# Side-chain substitutions in a minibinder against a bacterial low-complexity protein

A lone methionine lay among the loops that formed the binding site on the target, a low-complexity protein from bacteria. The same loops carried leucines, an isoleucine and several acidic residues, offering a binder both nonpolar surface and negative charge.

Target sequence: MILRQLVTFLLAITFYFSALPAQAATKYAPPLSFSNAQLSGQDFSGQTLPAAEFSNANLFETNFANANLRGAVMSASIMNKANLHAADLTYAMVDQANLTDADLSDAVLVESILLRSIFENTNIAGADFTDALLDGGQIRELCQIASGVNSQTGVSTRESLGCR

Starting minibinder, 81 residues: SLEEVEKEVKEMFKKALDKLPPVKNEETAKERKAALRKALKQAMFKYRDDKEGRKKIRQVYKEAYDKILDEYAEEAKKALQ

Predicted structure:
């Protein structure tokens, strides 16, 4: 278990650093792809993963705390109990995801796509949902538990959802 | 203008979806949703400096996304007959 997790993590780091120079990578490199990957329990905390592809990935208990996930695609992923505390998910596609028991506290979800995602027991304290795409049922559900102010944007979670 | 953004994005989405078979089952619906997500990504990048344009793009995306789901629901209903 620990060895397999370490090998998977080292392979991801090696691929990322060996593909292209950092400056050229931001302009012309393909995004990292973990589509359909089994990444349960992996630690991506603090990592820079813009536009990374996690579609249909198993992200159960995965740690993304403080990660840069701007524009990431996490469609149809399993993120039960995932730690997304203070992650930057601006422009991210997180539709049809399972976020049950996940920690989205202090996350930035500005202009994200969240349609059909499950927020059961999800910690959203201080999350910033400004201009996020949610349906009315999702907004009503989230407004029942919304609290706090985002430490990065200064926006109230309730205000960002348009709660009464 | 937002009207021009809406027209261009609707065409981008239509072009991406016209290459694909119509919704008949879960697999064809997933394929169309994946193509729509790719087109959305392209549109959002193109209008990265236009906040109001991006808001319109997300609205157009929701309409197209919901249409795919409606078509799948209709096919599922036919299968029960």
């Amino acid at each position: 278990m620990i060895l397999r997790q370490l090998v998977t993590f080292l392979l991801a780091i090696t691929f990322y650093f060996s593909a292209l120079p950092a400056q050229a990578a931001t302009k012309y490199a393909p995004p990292l792809s973990f589509s359909n990957a089994q990444l349960s329990g992996q630690d991506f905390s603090g990592q820079t993963l813009p536009a990374a592809e996690f579609s249909n990935a198993n992200l159960f208990e995965t740690n993304f705390a403080n990660a840069n996930l701007r524009g990431a695609v996490m469609s149809a992923s399993i993120m039960n109990k995932a730690n997304l505390h203070a992650a930057d998910l601006t422009y991210a596609m997180v539709d049809q995801a399972n976020l049950t028991d996940a920690d989205l506290s202090d996350a930035v979800l500005v202009e994200s796509i969240l349609l059909r995602s499950i927020f059961e027991n999800t910690n959203i304290a201080g999350a910033d949902f400004t201009d996020a795409l949610l349906d009315g049922g999702q907004i009503r559900e989230l407004c029942q538990i919304a609290s706090g102010v985002n430490s990065q944007t200064g926006v109230s979670t309730r205000e960002s959802l348009g709660c009464r | 203008s937002l009207e021009e953004v809406e027209k261009e994005v609707k065409e981008m989405f239509k072009k991406a979806l016209d290459k694909l078979p119509p919704v008949k089952n879960e697999e064809t619906a997933k394929e169309r949703k994946a193509a729509l997500r790719k087109a959305l990504k392209q549109a959002m990048f193109k209008y990265r400096d236009d906040k109001e344009g991006r808001k319109k793009i997300r609205q157009v995306y929701k309409e197209a996304y919901d249409k795919i789901l409606d078509e799948y629901a209709e096919e599922a209903k036919k299968a029960l007959q």

All structures and binding outcomes described here came from computation, not measurement.

The starting binder met the site with its second and third helices. From helix 2, K33, R37, L40 and K41 reached the target's methionine, M93, and its E53, S75, Q96 and I113. From helix 3, R54, R58, K62, Y65 and L69 covered target Q96, E111, I113, L115, R116, D131 and L133. Each candidate carried one substitution and was compared with its parent, the best design up to that point.

## K33L

Replacing binder K33 with leucine gave a much higher predicted affinity. The lysine, on helix 2, had formed a hydrogen bond with target Q96, whereas the leucine only grazed that residue. These contacts did not explain the gain, although leucine may have suited the helix or spared a charged group from partial burial. K33L was carried forward.

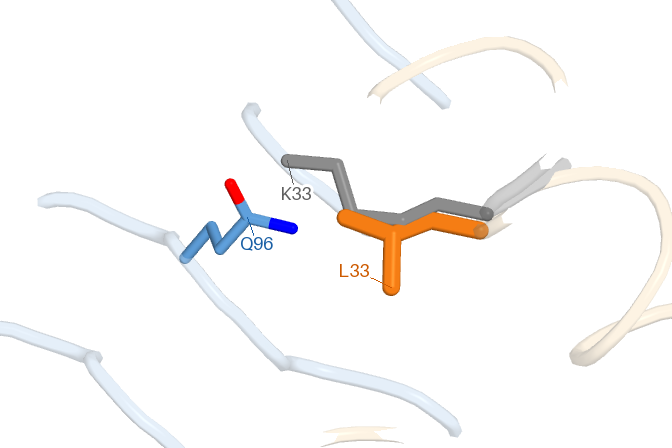
K33L beside target Q96, with the old side chain in gray, the new one in orange and the target residue in blue. In every panel, a dashed line is a polar contact in that particular model; the text counts only contacts that most of the models share.

## Y61M

Predicted binding was improved by Y61M, on helix 3. The tyrosine had made faint contact with target M93, I113 and L133, and the methionine kept only a light touch on L133. Elsewhere, binder R37 gained a hydrogen bond to target Q96. Removing the tyrosine hydroxyl from nonpolar surroundings may have helped, since such a group is costly to take out of water without a partner. This candidate became the parent.

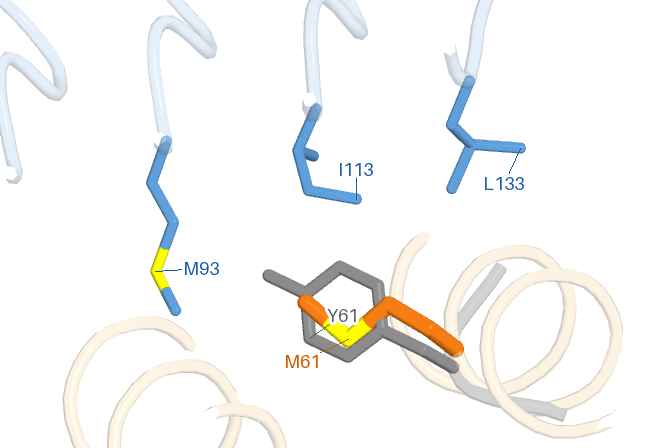
Y61M with target M93, I113 and L133.

## K62M

The K62M candidate came out far behind in the prediction and was dropped. In the parent, this helix 3 lysine lay against target L115, L133 and D135; methionine retained only L133. Lysine combines a hydrocarbon stem, suited to leucines, with a positive tip, suited to the neighborhood of an aspartate. Methionine probably reproduced only part of the stem's role.

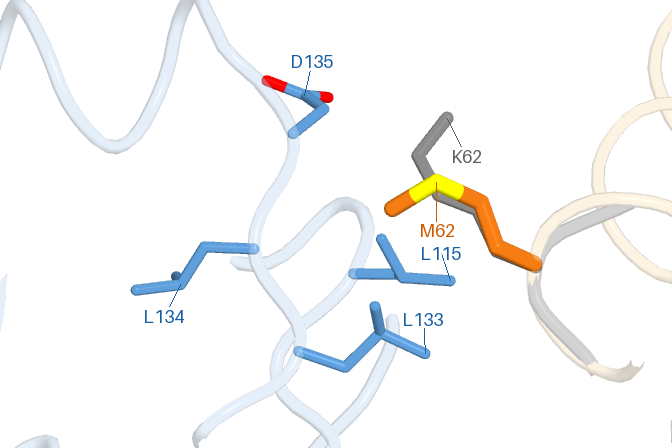
K62M near target L115, L133, L134 and D135, with the old binder superimposed on the new pose.

## K41V

K41V, on helix 2, was computed to be unfavorable, and the lysine stayed. It had formed a salt bridge with target E53 and rested against M93, while valine lost the bridge and scarcely reached the methionine. A short, uncharged side chain apparently could not stand in for one that served both the acid and the nonpolar surface.

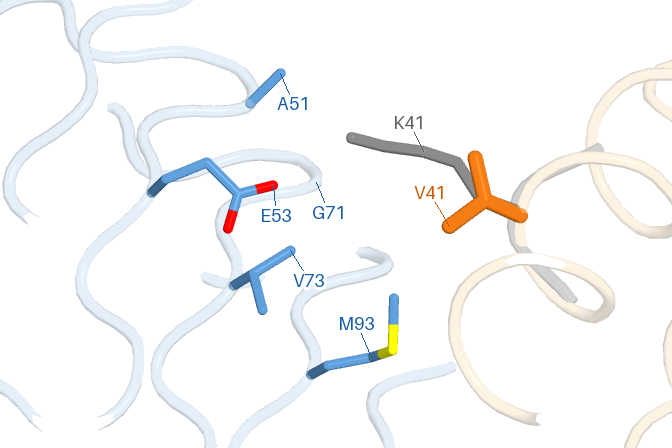
K41V among target A51, E53, G71, V73 and M93.

## R58K

With R58K, predicted binding was essentially unchanged. The helix 3 arginine had lain across target E111 and I113, forming a salt bridge with E111 and a hydrogen bond to the backbone of D131. Lysine preserved the bridge and the I113 contact but not the backbone bond, and binder K51 gained a salt bridge with D131. Another long, positive side chain thus seemed adequate, but it offered no advantage and the parent kept R58.

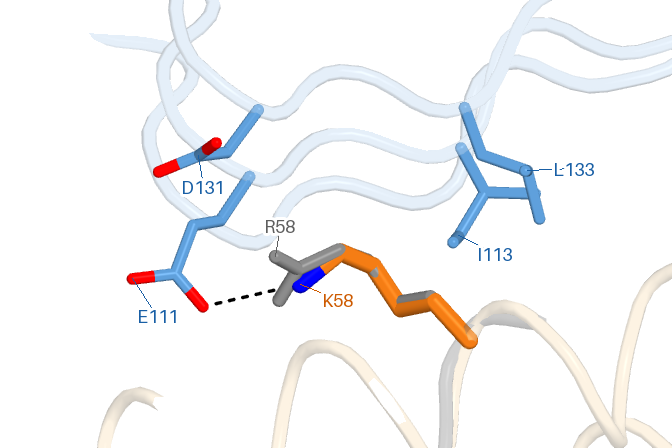
R58K with target E111, I113, D131 and L133, the old binder overlaid on the new pose.

## L33F

Predicted affinity was lower when binder L33 became phenylalanine. The ring made fuller contact with target Q96 than leucine had, while binder R37 lost its hydrogen bond to the same glutamine. Aromatic bulk may have crowded this polar part of the site; in any case, more contact did not mean a better design. Leucine was retained.

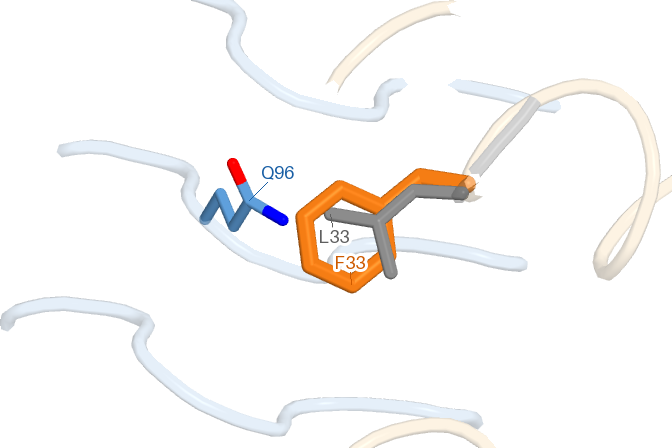
L33F next to target Q96.

## R58T

Threonine at binder position 58 sharply reduced predicted binding. The arginine's interactions with target E111, I113 and the D131 backbone gave way to a marginal contact with L133. Binder R37 newly settled against target D95, evidently without making up the difference. Threonine probably lacked both the reach and the charge for this position, and the parent stood.

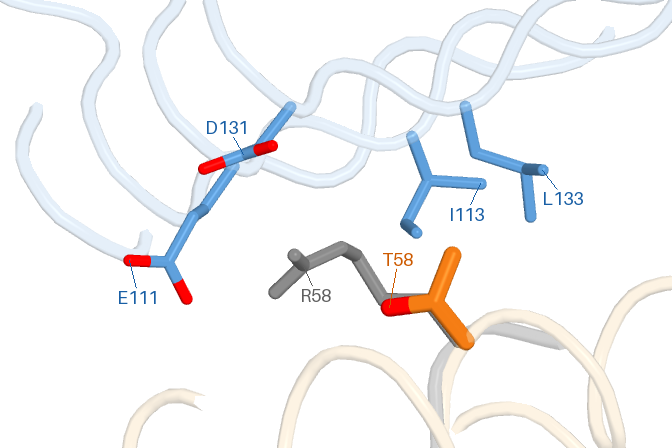
R58T with target E111, I113, D131 and L133.

## K62Y

K62Y was computed to be strongly unfavorable and was not kept. The parent's lysine had contacted target L115, L133 and D135, but the tyrosine candidate could not be placed reliably on the target, so its contacts could not be interpreted. Together with K62M, the outcome suggested that neither a flexible nonpolar chain nor an aromatic ring could replace this lysine.

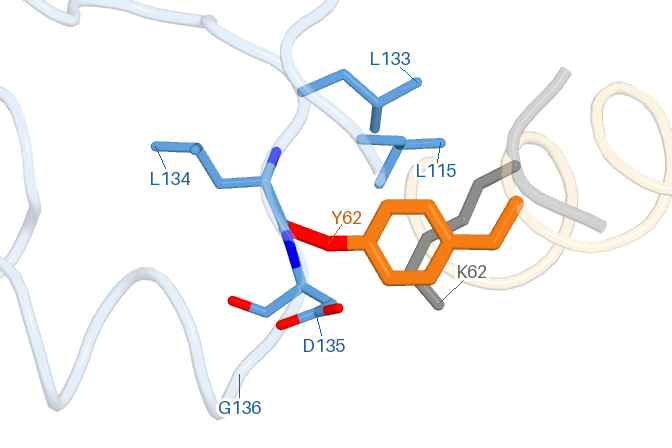
K62Y with target L115, L133, L134, D135 and G136.

## R58S

The R58S candidate had a far lower predicted affinity than its parent, which remained in place. Like threonine, serine merely brushed target L133 and gave up the E111 salt bridge, the I113 contact and the bond to the D131 backbone. Because serine is unbranched, the shared result pointed to lost length and charge more than to threonine's branched shape.

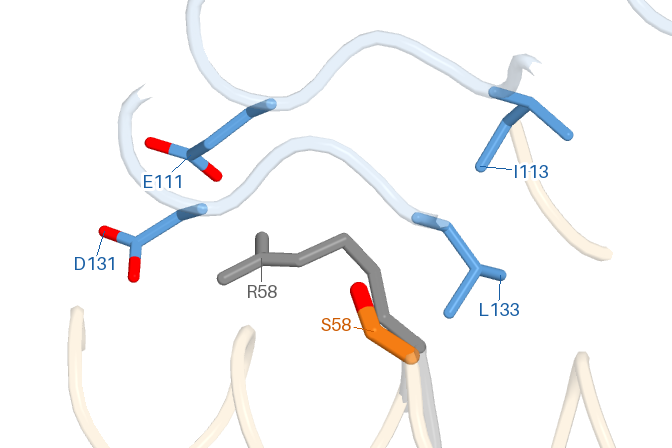
R58S alongside target E111, I113, D131 and L133.

## M61F

M61F came out ahead in the prediction. Where the binder's methionine had lightly touched only target L133, phenylalanine skimmed I113, L115 and L133. The hydrogen bond from binder R37 to target Q96 disappeared, so it was apparently dispensable. Position 61 now ranked phenylalanine above methionine and methionine above tyrosine, consistent with a preference for a nonpolar group without a hydroxyl, although such light contacts left the reason uncertain. F61 joined L33 in the parent.

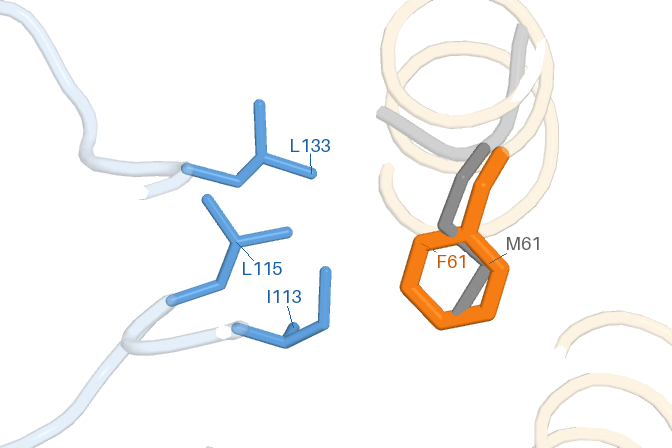
M61F facing target I113, L115 and L133.

## R58K

Made on the parent containing F61, R58K again left predicted binding about the same. This time lysine kept the hydrogen bond to the target's D131 backbone as well as the E111 salt bridge and the I113 contact, and binder K51 again paired with D131. Tolerance of lysine therefore held with either methionine or phenylalanine at position 61. Arginine was retained.

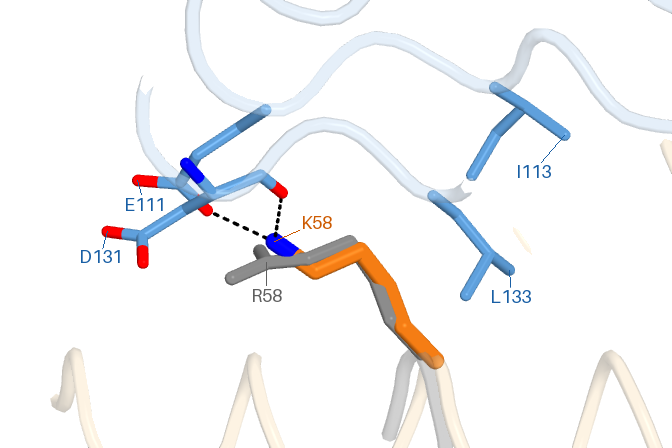
R58K among target E111, I113, D131 and L133.

## K41Y

Substituting tyrosine for binder K41 reduced predicted binding. The tyrosine maintained contact with target M93 and hydrogen-bonded to the backbone at G71 and Y91, but the salt bridge with E53 was gone. Valine and tyrosine, despite their different sizes, both lost that bridge and both fell behind, which implicated the charge. The parent kept its lysine.

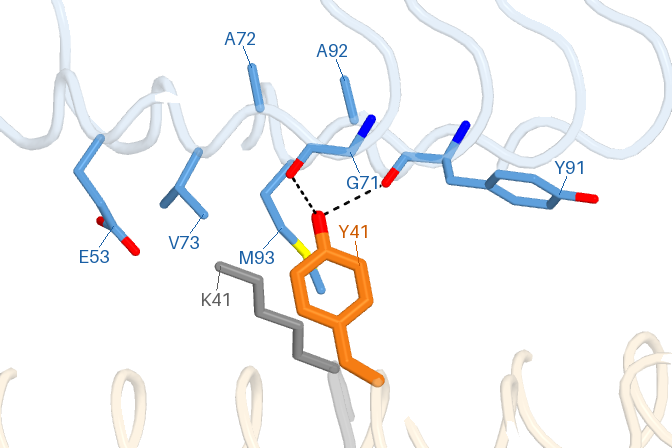
K41Y with target E53, G71, A72, V73, Y91, A92 and M93.

## R58I

R58I finished far behind the parent in the prediction and was set aside. Isoleucine sat against target I113 and L133 but lost the arginine's interactions with E111 and the D131 backbone. Elsewhere, binder R37 gained a hydrogen bond to target Q96, and binder K51 a salt bridge with target D131. Neither these additions nor the nonpolar contact appeared to compensate for the missing positive charge at E111.

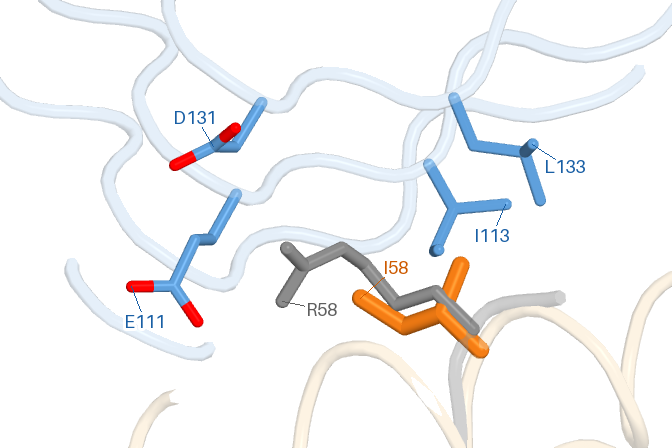
R58I near target E111, I113, D131 and L133.

## Y65F

Predicted affinity was lower for Y65F, on helix 3. The binder's tyrosine, which had bonded to target Q96 in the starting design, formed a hydrogen bond with D95 in this parent and lay against D95 and L115. Phenylalanine contacted D95, Q96, L115 and R116 but could not form that bond. Since the residues differ only by a hydroxyl, that group probably earned its place here by having a polar partner. Y65 stayed.

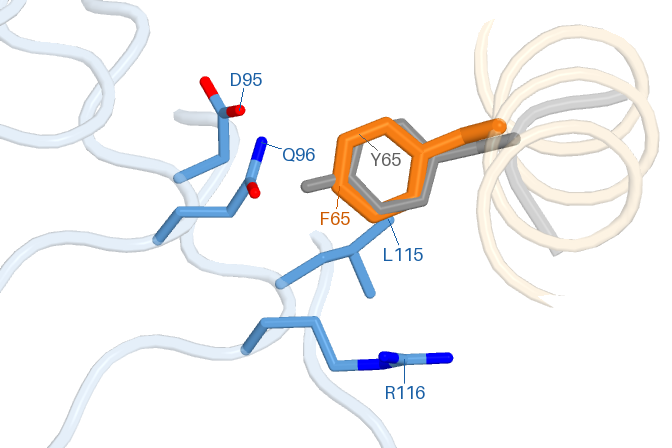
Y65F with target D95, Q96, L115 and R116.

## R37Y

On helix 2, R37Y was computed to be highly unfavorable, leaving the parent unchanged. The arginine had formed a hydrogen bond with target S75 and a salt bridge with D95 while lying along S75 and M93. Tyrosine contacted V73 and M93 without either polar interaction. Contacts around target M93 also shifted, with binder F61 gaining one as binder L40 lost its own. The ring may thus have both removed a polar anchor and disturbed its neighbors.

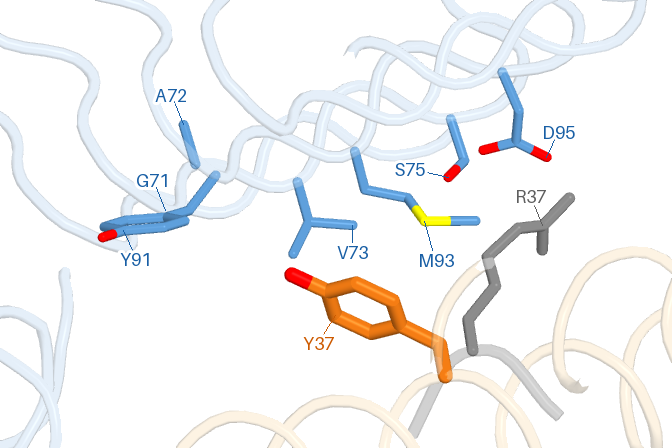
R37Y among target G71, A72, V73, S75, Y91, M93 and D95.

## R54M

Predicted binding was greatly reduced by R54M, which was not carried forward. This helix 3 arginine had formed a salt bridge with target E111, whereas methionine made only glancing contact with Y91 and E111.

The effects spread along the binder: R58 lost its bond to the target's D131 backbone, and K62 lost contact with target L133. New interactions linked binder R37, M44 and R58 to target Q96, Y91 and L133, respectively, without rescuing the candidate. The R54 bridge may have helped hold helix 3 in position.

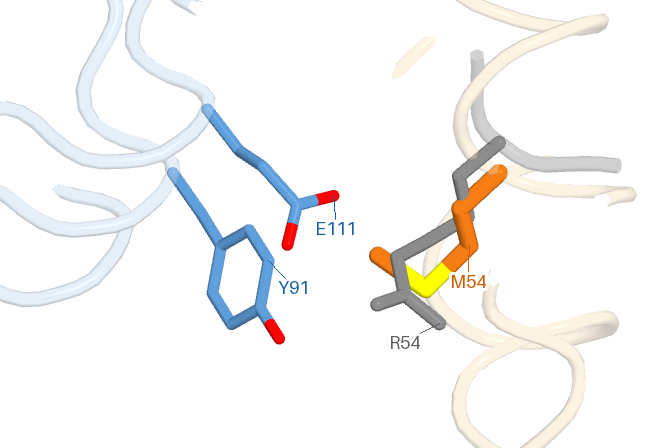
R54M beside target Y91 and E111.

## The resulting design

The best design overall was K33L/Y61F, with position 61 reached by way of methionine. Its predicted affinity was far higher than that of the starting binder, and its interface was modelled with confidence.

Final sequence: SLEEVEKEVKEMFKKALDKLPPVKNEETAKERLAALRKALKQAMFKYRDDKEGRKKIRQVFKEAYDKILDEYAEEAKKALQ

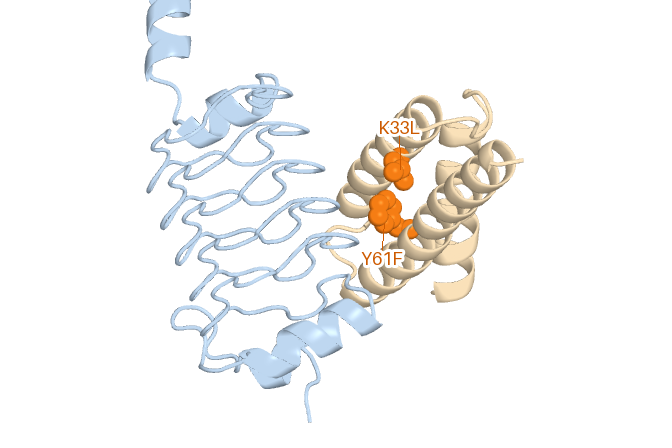
The whole final complex, with the target in pale blue, the binder in pale orange and the K33L/Y61F side chains as orange spheres.

## What the predictions favored

The predictions favored long, positive binder side chains that could reach the target's acids, often while laying their stems on its nonpolar residues. On helix 2, these were R37, directed at target S75 and D95, and K41, directed at E53, both in contact with M93. On helix 3, R54 and R58 converged on target E111, with lysine about as good at position 58, while K62 lay over L115 and L133. Binder Y65 was preferred with its hydroxyl, which bonded to target D95. Binder L40 and L69 also contacted the target but were never varied.

The gains came at positions that touched the target only lightly, where the predictions preferred nonpolar side chains of a particular shape: leucine at 33 and phenylalanine at 61. They disfavored lysine or phenylalanine at 33, tyrosine at 61, and every uncharged replacement tried at 37, 41, 54, 58 and 62, even those that made new contacts.